# Side-chain substitutions in a minibinder against a GCN5-related N-acetyltransferase

A proline in a short helical turn, with arginines nearby, marks the binding site studied here on the GCN5-related N-acetyltransferase of Sandaracinus amylolyticus. All structures and binding effects described below are computed, not measured.

Target sequence: MELNEPEGTLRLRGFSLEDHDAFHAIWGDPEVIWWGHDPDREASRARLERVIASRARRGQGIGFWAIVDESIDDPGTRIVGDVVLQPAPFARGDLEIGWHLRRGCWGRGYAVRSARLLVRHAFDRLRLARVVAAIVPTNERSIAVAQRLGMRIEGRVMHGGMQHDLWALHRDD

Starting binder sequence: MTKSELKNFILTKIDELWDYVFIKYGPKNLNKMFGSEELRKFVMKKFNEFKKELLEIYKRSGTKEEVQKVYDKYKKLL

Predicted structure:
């Protein structure tokens, strides 16, 4: 299952084990995963195996997606990040949406552009009424993405011992 | 087995139980994963107890068999 940007260069696809280097470039980077990056490549490989397996168990593209910029010739840097649509304990029956961009890929619209593709999947194919994102108030980059997606704060949740604002986007907005 | 390998096995079992819960309660109503607040509270309580038991096994460098037994116990409860 793939999602293609209609008027751009982005493609979303599931991860495979061949993506290990790109996956570690995201999840092993403390500037990207500031709350708990993977300590080494073996930890990232184990995480990659888990995200692949969990997506397969859930079906319907519910899980992690690689953000591929097809305009980048170098296969080592073509994967610019990930976006995720998944059930979360704090979500109370909604699916959460999240995004993580590799260092050096910020400021090019990748998170907003890829999240929009995943929102279309959630609303059109999965028929969800809304999607949510839990964002700590100090995470300015993620807040900017949520705002540009048209999300609004609808509550607060505790996750990982930290208070988050709960942002939501409704299909009928 | 190494402590790192035990950690990865534990994390895998956490994912497997959460996915089992999602498949059991989620696919028929993706907009409402749980049918009631009462069910949600029960499931979350048991899931948190499950994670706590696995953390204790990790702290004492236990075995995959101990982790599997805890997983099987909570899968039956959920």

The 78-residue binder meets the target through its first two helices and the loop between them. Each mutant carries one substitution in the binder and is compared with the incumbent, the best design so far, which is initially the starting sequence.

## 1. Leu11→Gln

Leu11, in helix 1, rests against target Arg50. With Leu11→Gln in place, predicted binding is about the same as the incumbent's. Glutamine keeps the contact, while binder Asn8 trades target Ala46 for a hydrogen bond to Arg50. The substitution is not kept.

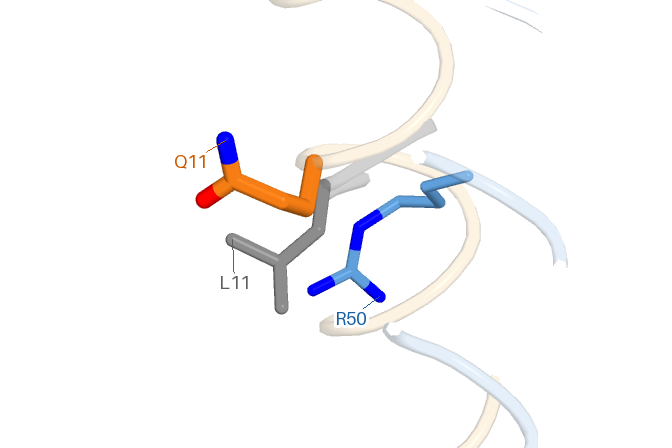
Leu11→Gln beside target Arg50, with the old side chain gray, the new one orange and target residues blue. Throughout, dashed lines are the polar contacts of just the one model drawn; the text counts only contacts that most of the models share.

## 2. Thr12→Met

Thr12, in helix 1, only grazes target Arg50. The Thr12→Met mutant is predicted to bind about as well and is set aside. Methionine makes the same marginal contact, and binder Leu30 loses touch with target Leu128.

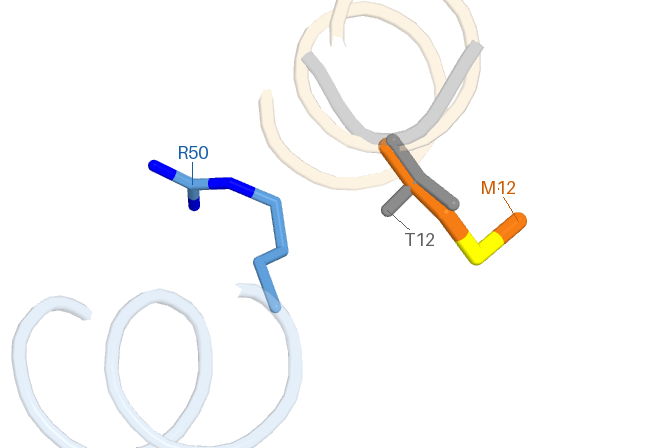
Thr12→Met near target Arg50.

## 3. Asp19→Asn

Asp19, in helix 1, hydrogen-bonds to target Ser54 and forms salt bridges with Arg57 and Arg58. When Asp19→Asn is introduced, the modelled complex is far weaker, so aspartate stays. The mutant has no reliable pose from which to read contacts. Asparagine is similar in size but neutral, which points to the lost charge as the cause.

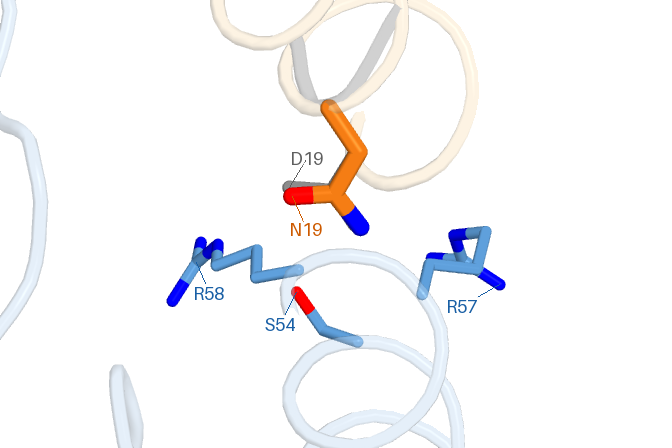
Asp19→Asn, overlaid on the earlier design's pose, with target Ser54, Arg57 and Arg58.

## 4. Leu30→Ile

Leu30, in the loop, lies against target Leu128. Relative to the incumbent, Leu30→Ile seems to leave predicted complex formation unaffected and is not adopted. Isoleucine preserves the hydrophobic contact despite its different branching.

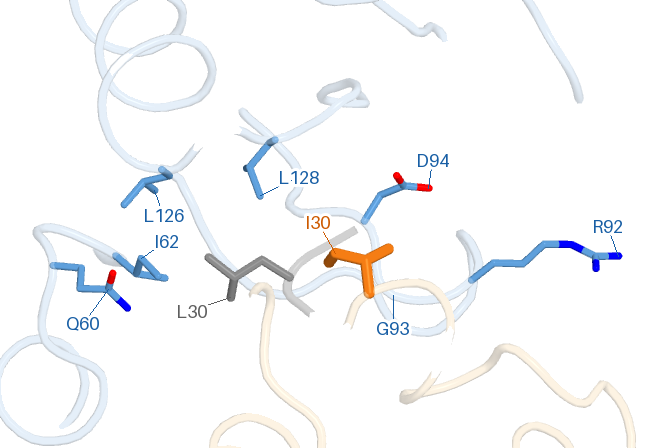
Leu30→Ile among target residues including Ile62, Leu126 and Leu128.

## 5. Arg40→Tyr

Arg40, in helix 2, presses against target Arg92, bringing positive charges together. If Arg40→Tyr is applied, binding is predicted to go up, and this mutant becomes the incumbent. Tyrosine still contacts Arg92 and hydrogen-bonds to the backbone of target Pro89, although binder Trp18 no longer packs against target Pro87. Relief of charge repulsion plausibly contributes, as may the ring's fit against the arginine.

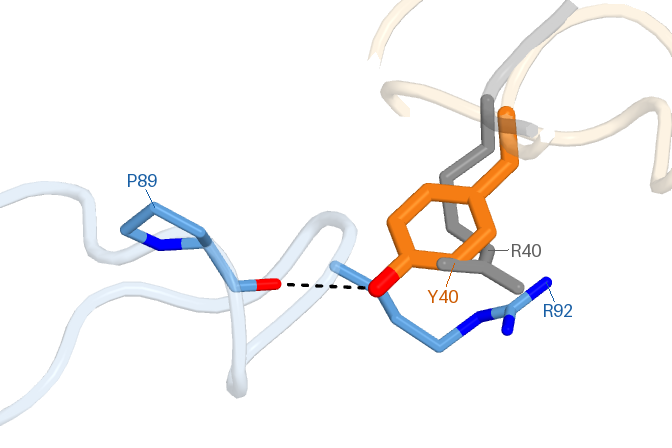
Arg40→Tyr with target Pro89 and Arg92.

## 6. Pro27→Arg

Pro27, in helix 1 near the loop, has no persistent target contact. Should the binder carry Pro27→Arg, its predicted affinity rises, and the new incumbent combines Arg27 with Tyr40. The arginine merely brushes target Arg58, which hardly explains the gain. However, binder Asn31 gains a hydrogen bond to the backbone of target Arg127, and binder Phe34 meets target Gly93. Removing the rigid proline may let the loop settle more closely.

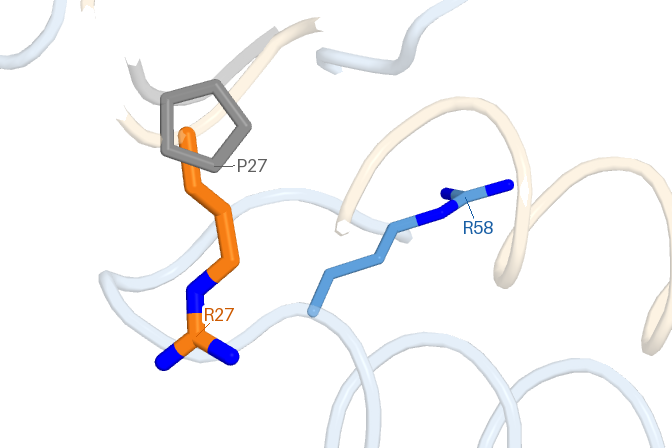
Pro27→Arg near target Arg58.

## 7. Leu11→Gln with Arg27 and Tyr40

Leu11 still lies on target Arg50. With Leu11→Gln in this background, computed binding is essentially unchanged, and leucine stays. Glutamine retains the contact, and binder Asn8 and Arg27 gain hydrogen bonds to target Arg50 and the Arg57 backbone, respectively. Binder Asp19 loses its packing against target Ser54. Position 11 apparently need not be hydrophobic.

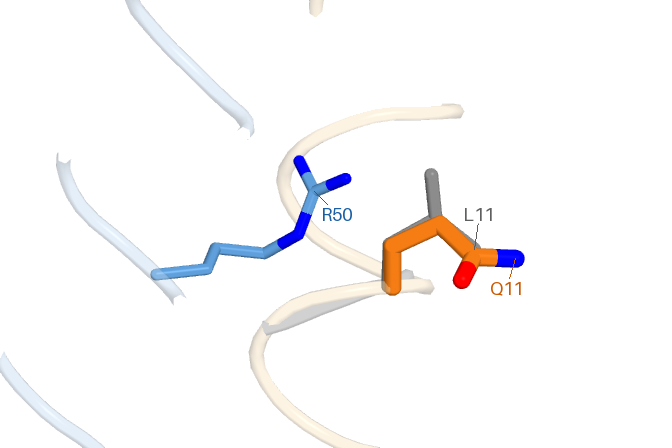
Leu11→Gln beside target Arg50 in the Arg27, Tyr40 background.

## 8. Phe22→Leu

Phe22, in helix 1, nestles against target Arg58, Ile62 and Pro87. The Phe22→Leu mutant is predicted to bind far worse and is rejected. Leucine reaches Arg58 and Pro87 but not Ile62. Binder Trp18 also loses its hydrogen bond to Pro87 and its contact with target Ala88. The smaller side chain probably underfills the site and unsettles its neighbor.

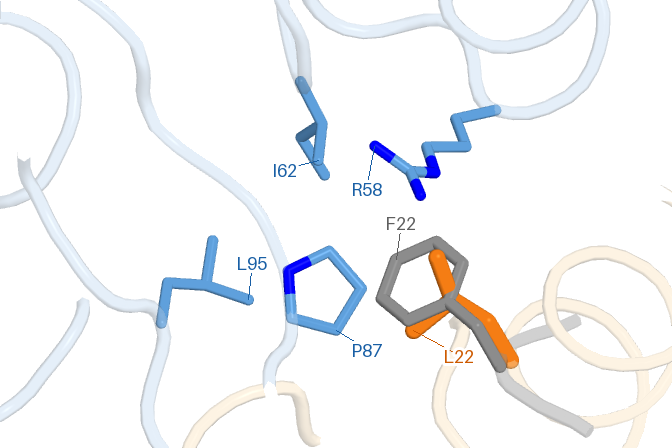
Phe22→Leu with target Arg58, Ile62, Pro87 and Leu95.

## 9. Glu37→Gln

Glu37, in helix 2, forms a salt bridge with target Arg92. When Glu37→Gln is introduced, the modelled complex is about as tight, and the incumbent stands. Glutamine scarcely reaches Arg92, so this salt bridge appears dispensable, unlike those of Asp19.

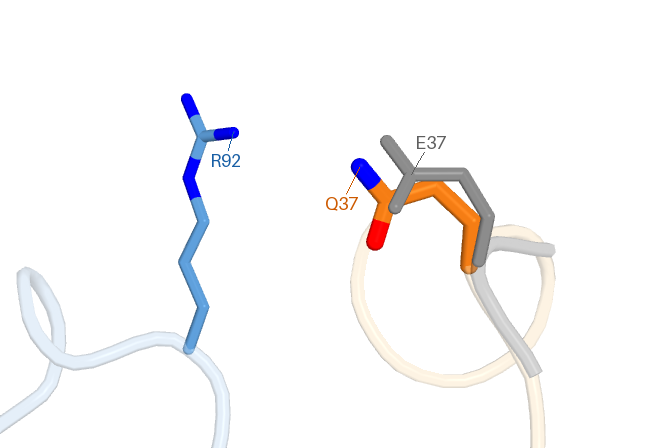
Glu37→Gln beside target Arg92.

## 10. Thr12→Tyr

In the incumbent, Thr12 sits against target Arg50. Thr12→Tyr seems neither to favor nor to disfavor the predicted complex and is not retained. Tyrosine keeps that contact, reaches target Ala53 and hydrogen-bonds to Arg57, against which binder Glu16 and Asp19 now pack. These added contacts bring no evident benefit.

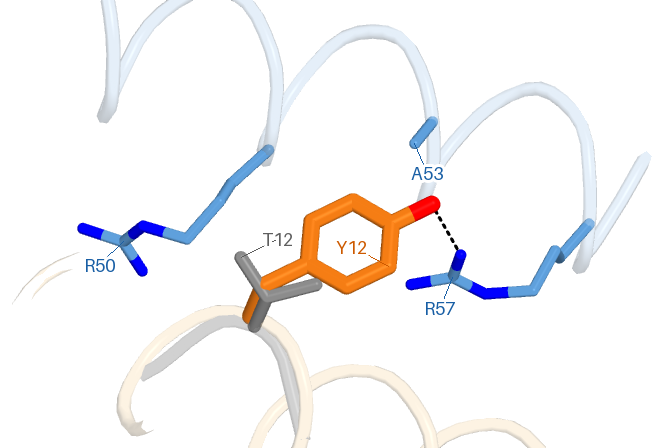
Thr12→Tyr with target Arg50, Ala53 and Arg57.

## 11. Tyr40→Phe

Tyr40 contacts target Arg92 and hydrogen-bonds to the Pro89 backbone. If Tyr40→Phe is applied, predicted binding stays flat, so tyrosine remains. Phenylalanine keeps the Arg92 contact without the hydrogen bond. Binder Met33 gains target Asp94 and Leu95, while binder Phe34 loses Arg92. The earlier gain at position 40 therefore probably owes more to the ring or the removed charge than to the hydroxyl.

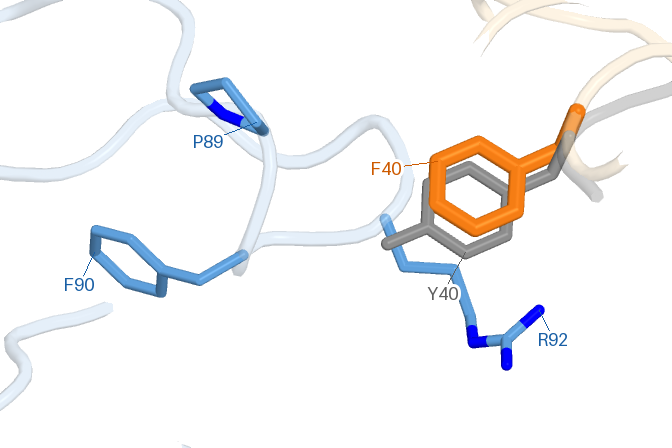
Tyr40→Phe with target Pro89, Phe90 and Arg92.

## 12. Phe47→Tyr

Phe47, in helix 2, makes glancing contact with target Pro89. Should the binder carry Phe47→Tyr, its affinity is expected to hold steady, and the incumbent is unchanged. Tyrosine sits more fully against Pro89, but this apparently peripheral contact adds little.

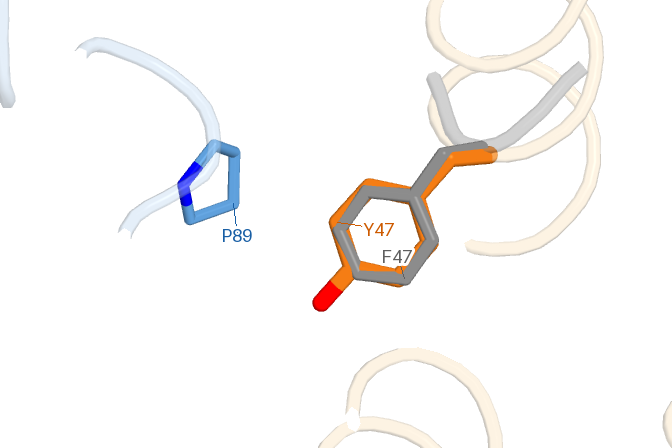
Phe47→Tyr beside target Pro89.

## 13. Asp15→Trp

Asp15, in helix 1, forms a salt bridge with target Arg50. With Asp15→Trp in place, predicted binding is weaker, and aspartate stays. Tryptophan lies across target Arg50, Val51 and Ser54 but cannot pair charges. In the loop, binder Asn31 loses its hydrogen bond to target Arg127, and binder Phe34 leaves target Arg92 and Gly93. Lost charge, added bulk or both may be responsible.

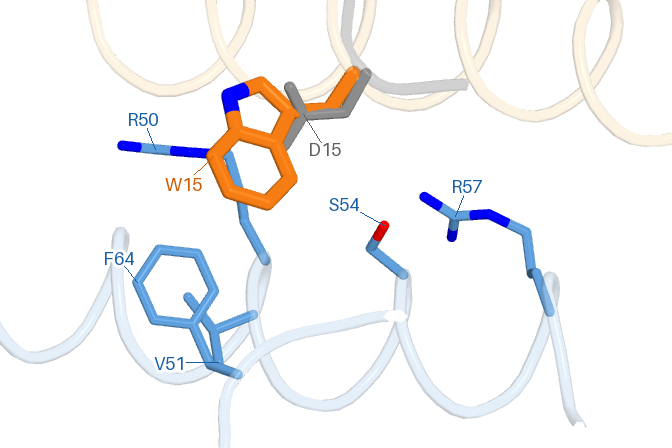
Asp15→Trp among target residues including Arg50, Val51 and Ser54.

## 14. Asn8→Tyr

Asn8, early in helix 1, touches target Ala46. The Asn8→Tyr mutant is predicted to bind about as well and is not carried forward. The ring extends the contact to target Glu42 and Ala43, but extra coverage at this edge seems unimportant.

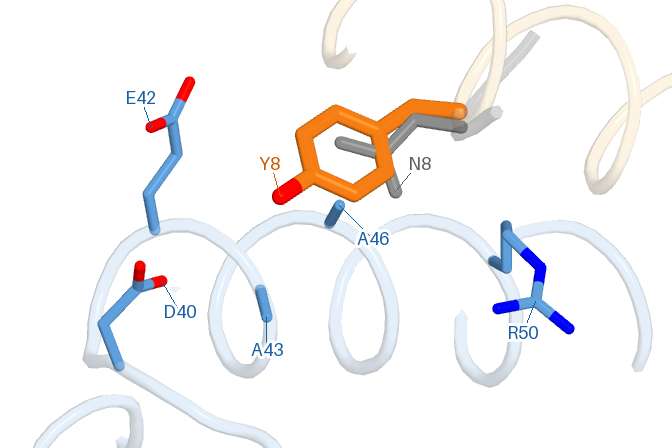
Asn8→Tyr among target residues including Glu42, Ala43 and Ala46.

## 15. Phe22→Asn

Phe22 spans target Arg58, Ile62 and Pro87. When Phe22→Asn is introduced, the computed complex is much weaker, so phenylalanine stays. Asparagine retains only Pro87. Binder Trp18 loses its hydrogen bond, and binder Asp19 and Leu30 stop packing against target Ser54 and Leu128, respectively. Together with the leucine mutant, this suggests a need for a large, flat, nonpolar side chain.

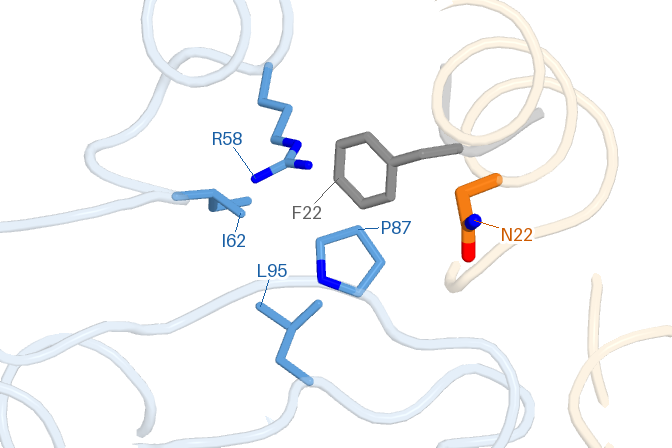
Phe22→Asn with target Arg58, Ile62, Pro87 and Leu95.

## 16. Trp18→Phe

Trp18, in helix 1, covers target Ala88 and Pro89 and hydrogen-bonds to the Pro87 backbone. Relative to the incumbent, Trp18→Phe seems to disfavor the predicted complex and is discarded. Phenylalanine touches all three residues but lacks the indole NH donor, and binder Phe34 loses target Arg92 and Gly93. The missing hydrogen bond is a likely cause, although the smaller ring may also matter.

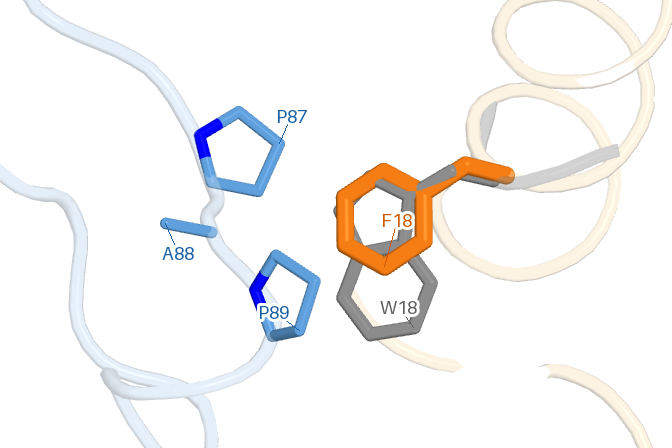
Trp18→Phe with target Pro87, Ala88 and Pro89.

## 17. Asn8→Asp

Asn8 rests on target Ala46. If Asn8→Asp is applied, predicted binding stays level, and the incumbent stands. Aspartate keeps that contact and adds a salt bridge to target Arg50, perhaps a redundant one because binder Asp15 already pairs with this arginine.

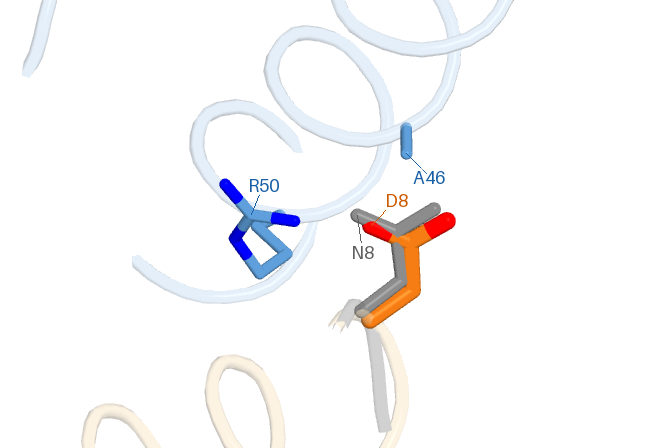
Asn8→Asp with target Ala46 and Arg50.

## The resulting design and the target's preferences

The best design carries Pro27→Arg and Arg40→Tyr. It is predicted to bind far better than the starting sequence, with a confidently modelled interface.

Final binder sequence: MTKSELKNFILTKIDELWDYVFIKYGRKNLNKMFGSEELYKFVMKKFNEFKKELLEIYKRSGTKEEVQKVYDKYKKLL

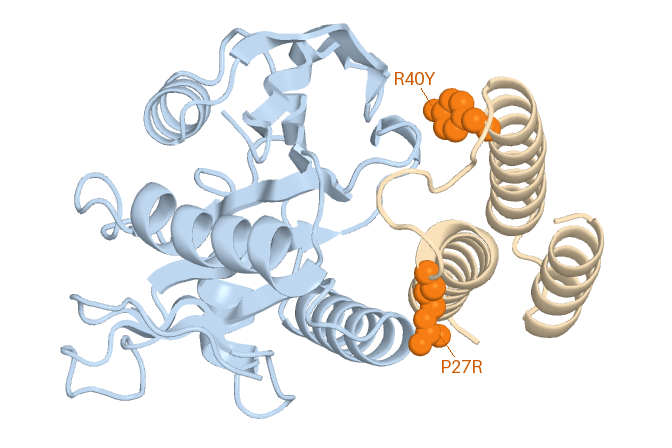
The final complex, with the target pale blue, the binder pale orange and the side chains that differ from the start shown as orange spheres.

The predictions favor an interface anchored on helix 1. Binder position 19 needs a negative charge facing target Arg57 and Arg58, and position 22 a large aromatic ring against Arg58, Ile62 and Pro87. Position 18 prefers tryptophan, which can both cover a proline and donate a backbone hydrogen bond. Position 15 does better with aspartate than with tryptophan beside target Arg50.

Further along the binder, the predictions favor a neutral aromatic residue at position 40, against target Arg92, and arginine over proline at position 27, possibly for the sake of the adjoining loop. Positions 8, 11, 12, 30, 37 and 47 tolerate the substitutions tried, but extra contacts there bring no clear predicted gain. The changes to avoid are neutralizing Asp19, shrinking Phe22 or Trp18, exchanging Asp15 for a bulky neutral residue, and placing a positive charge against target Arg92.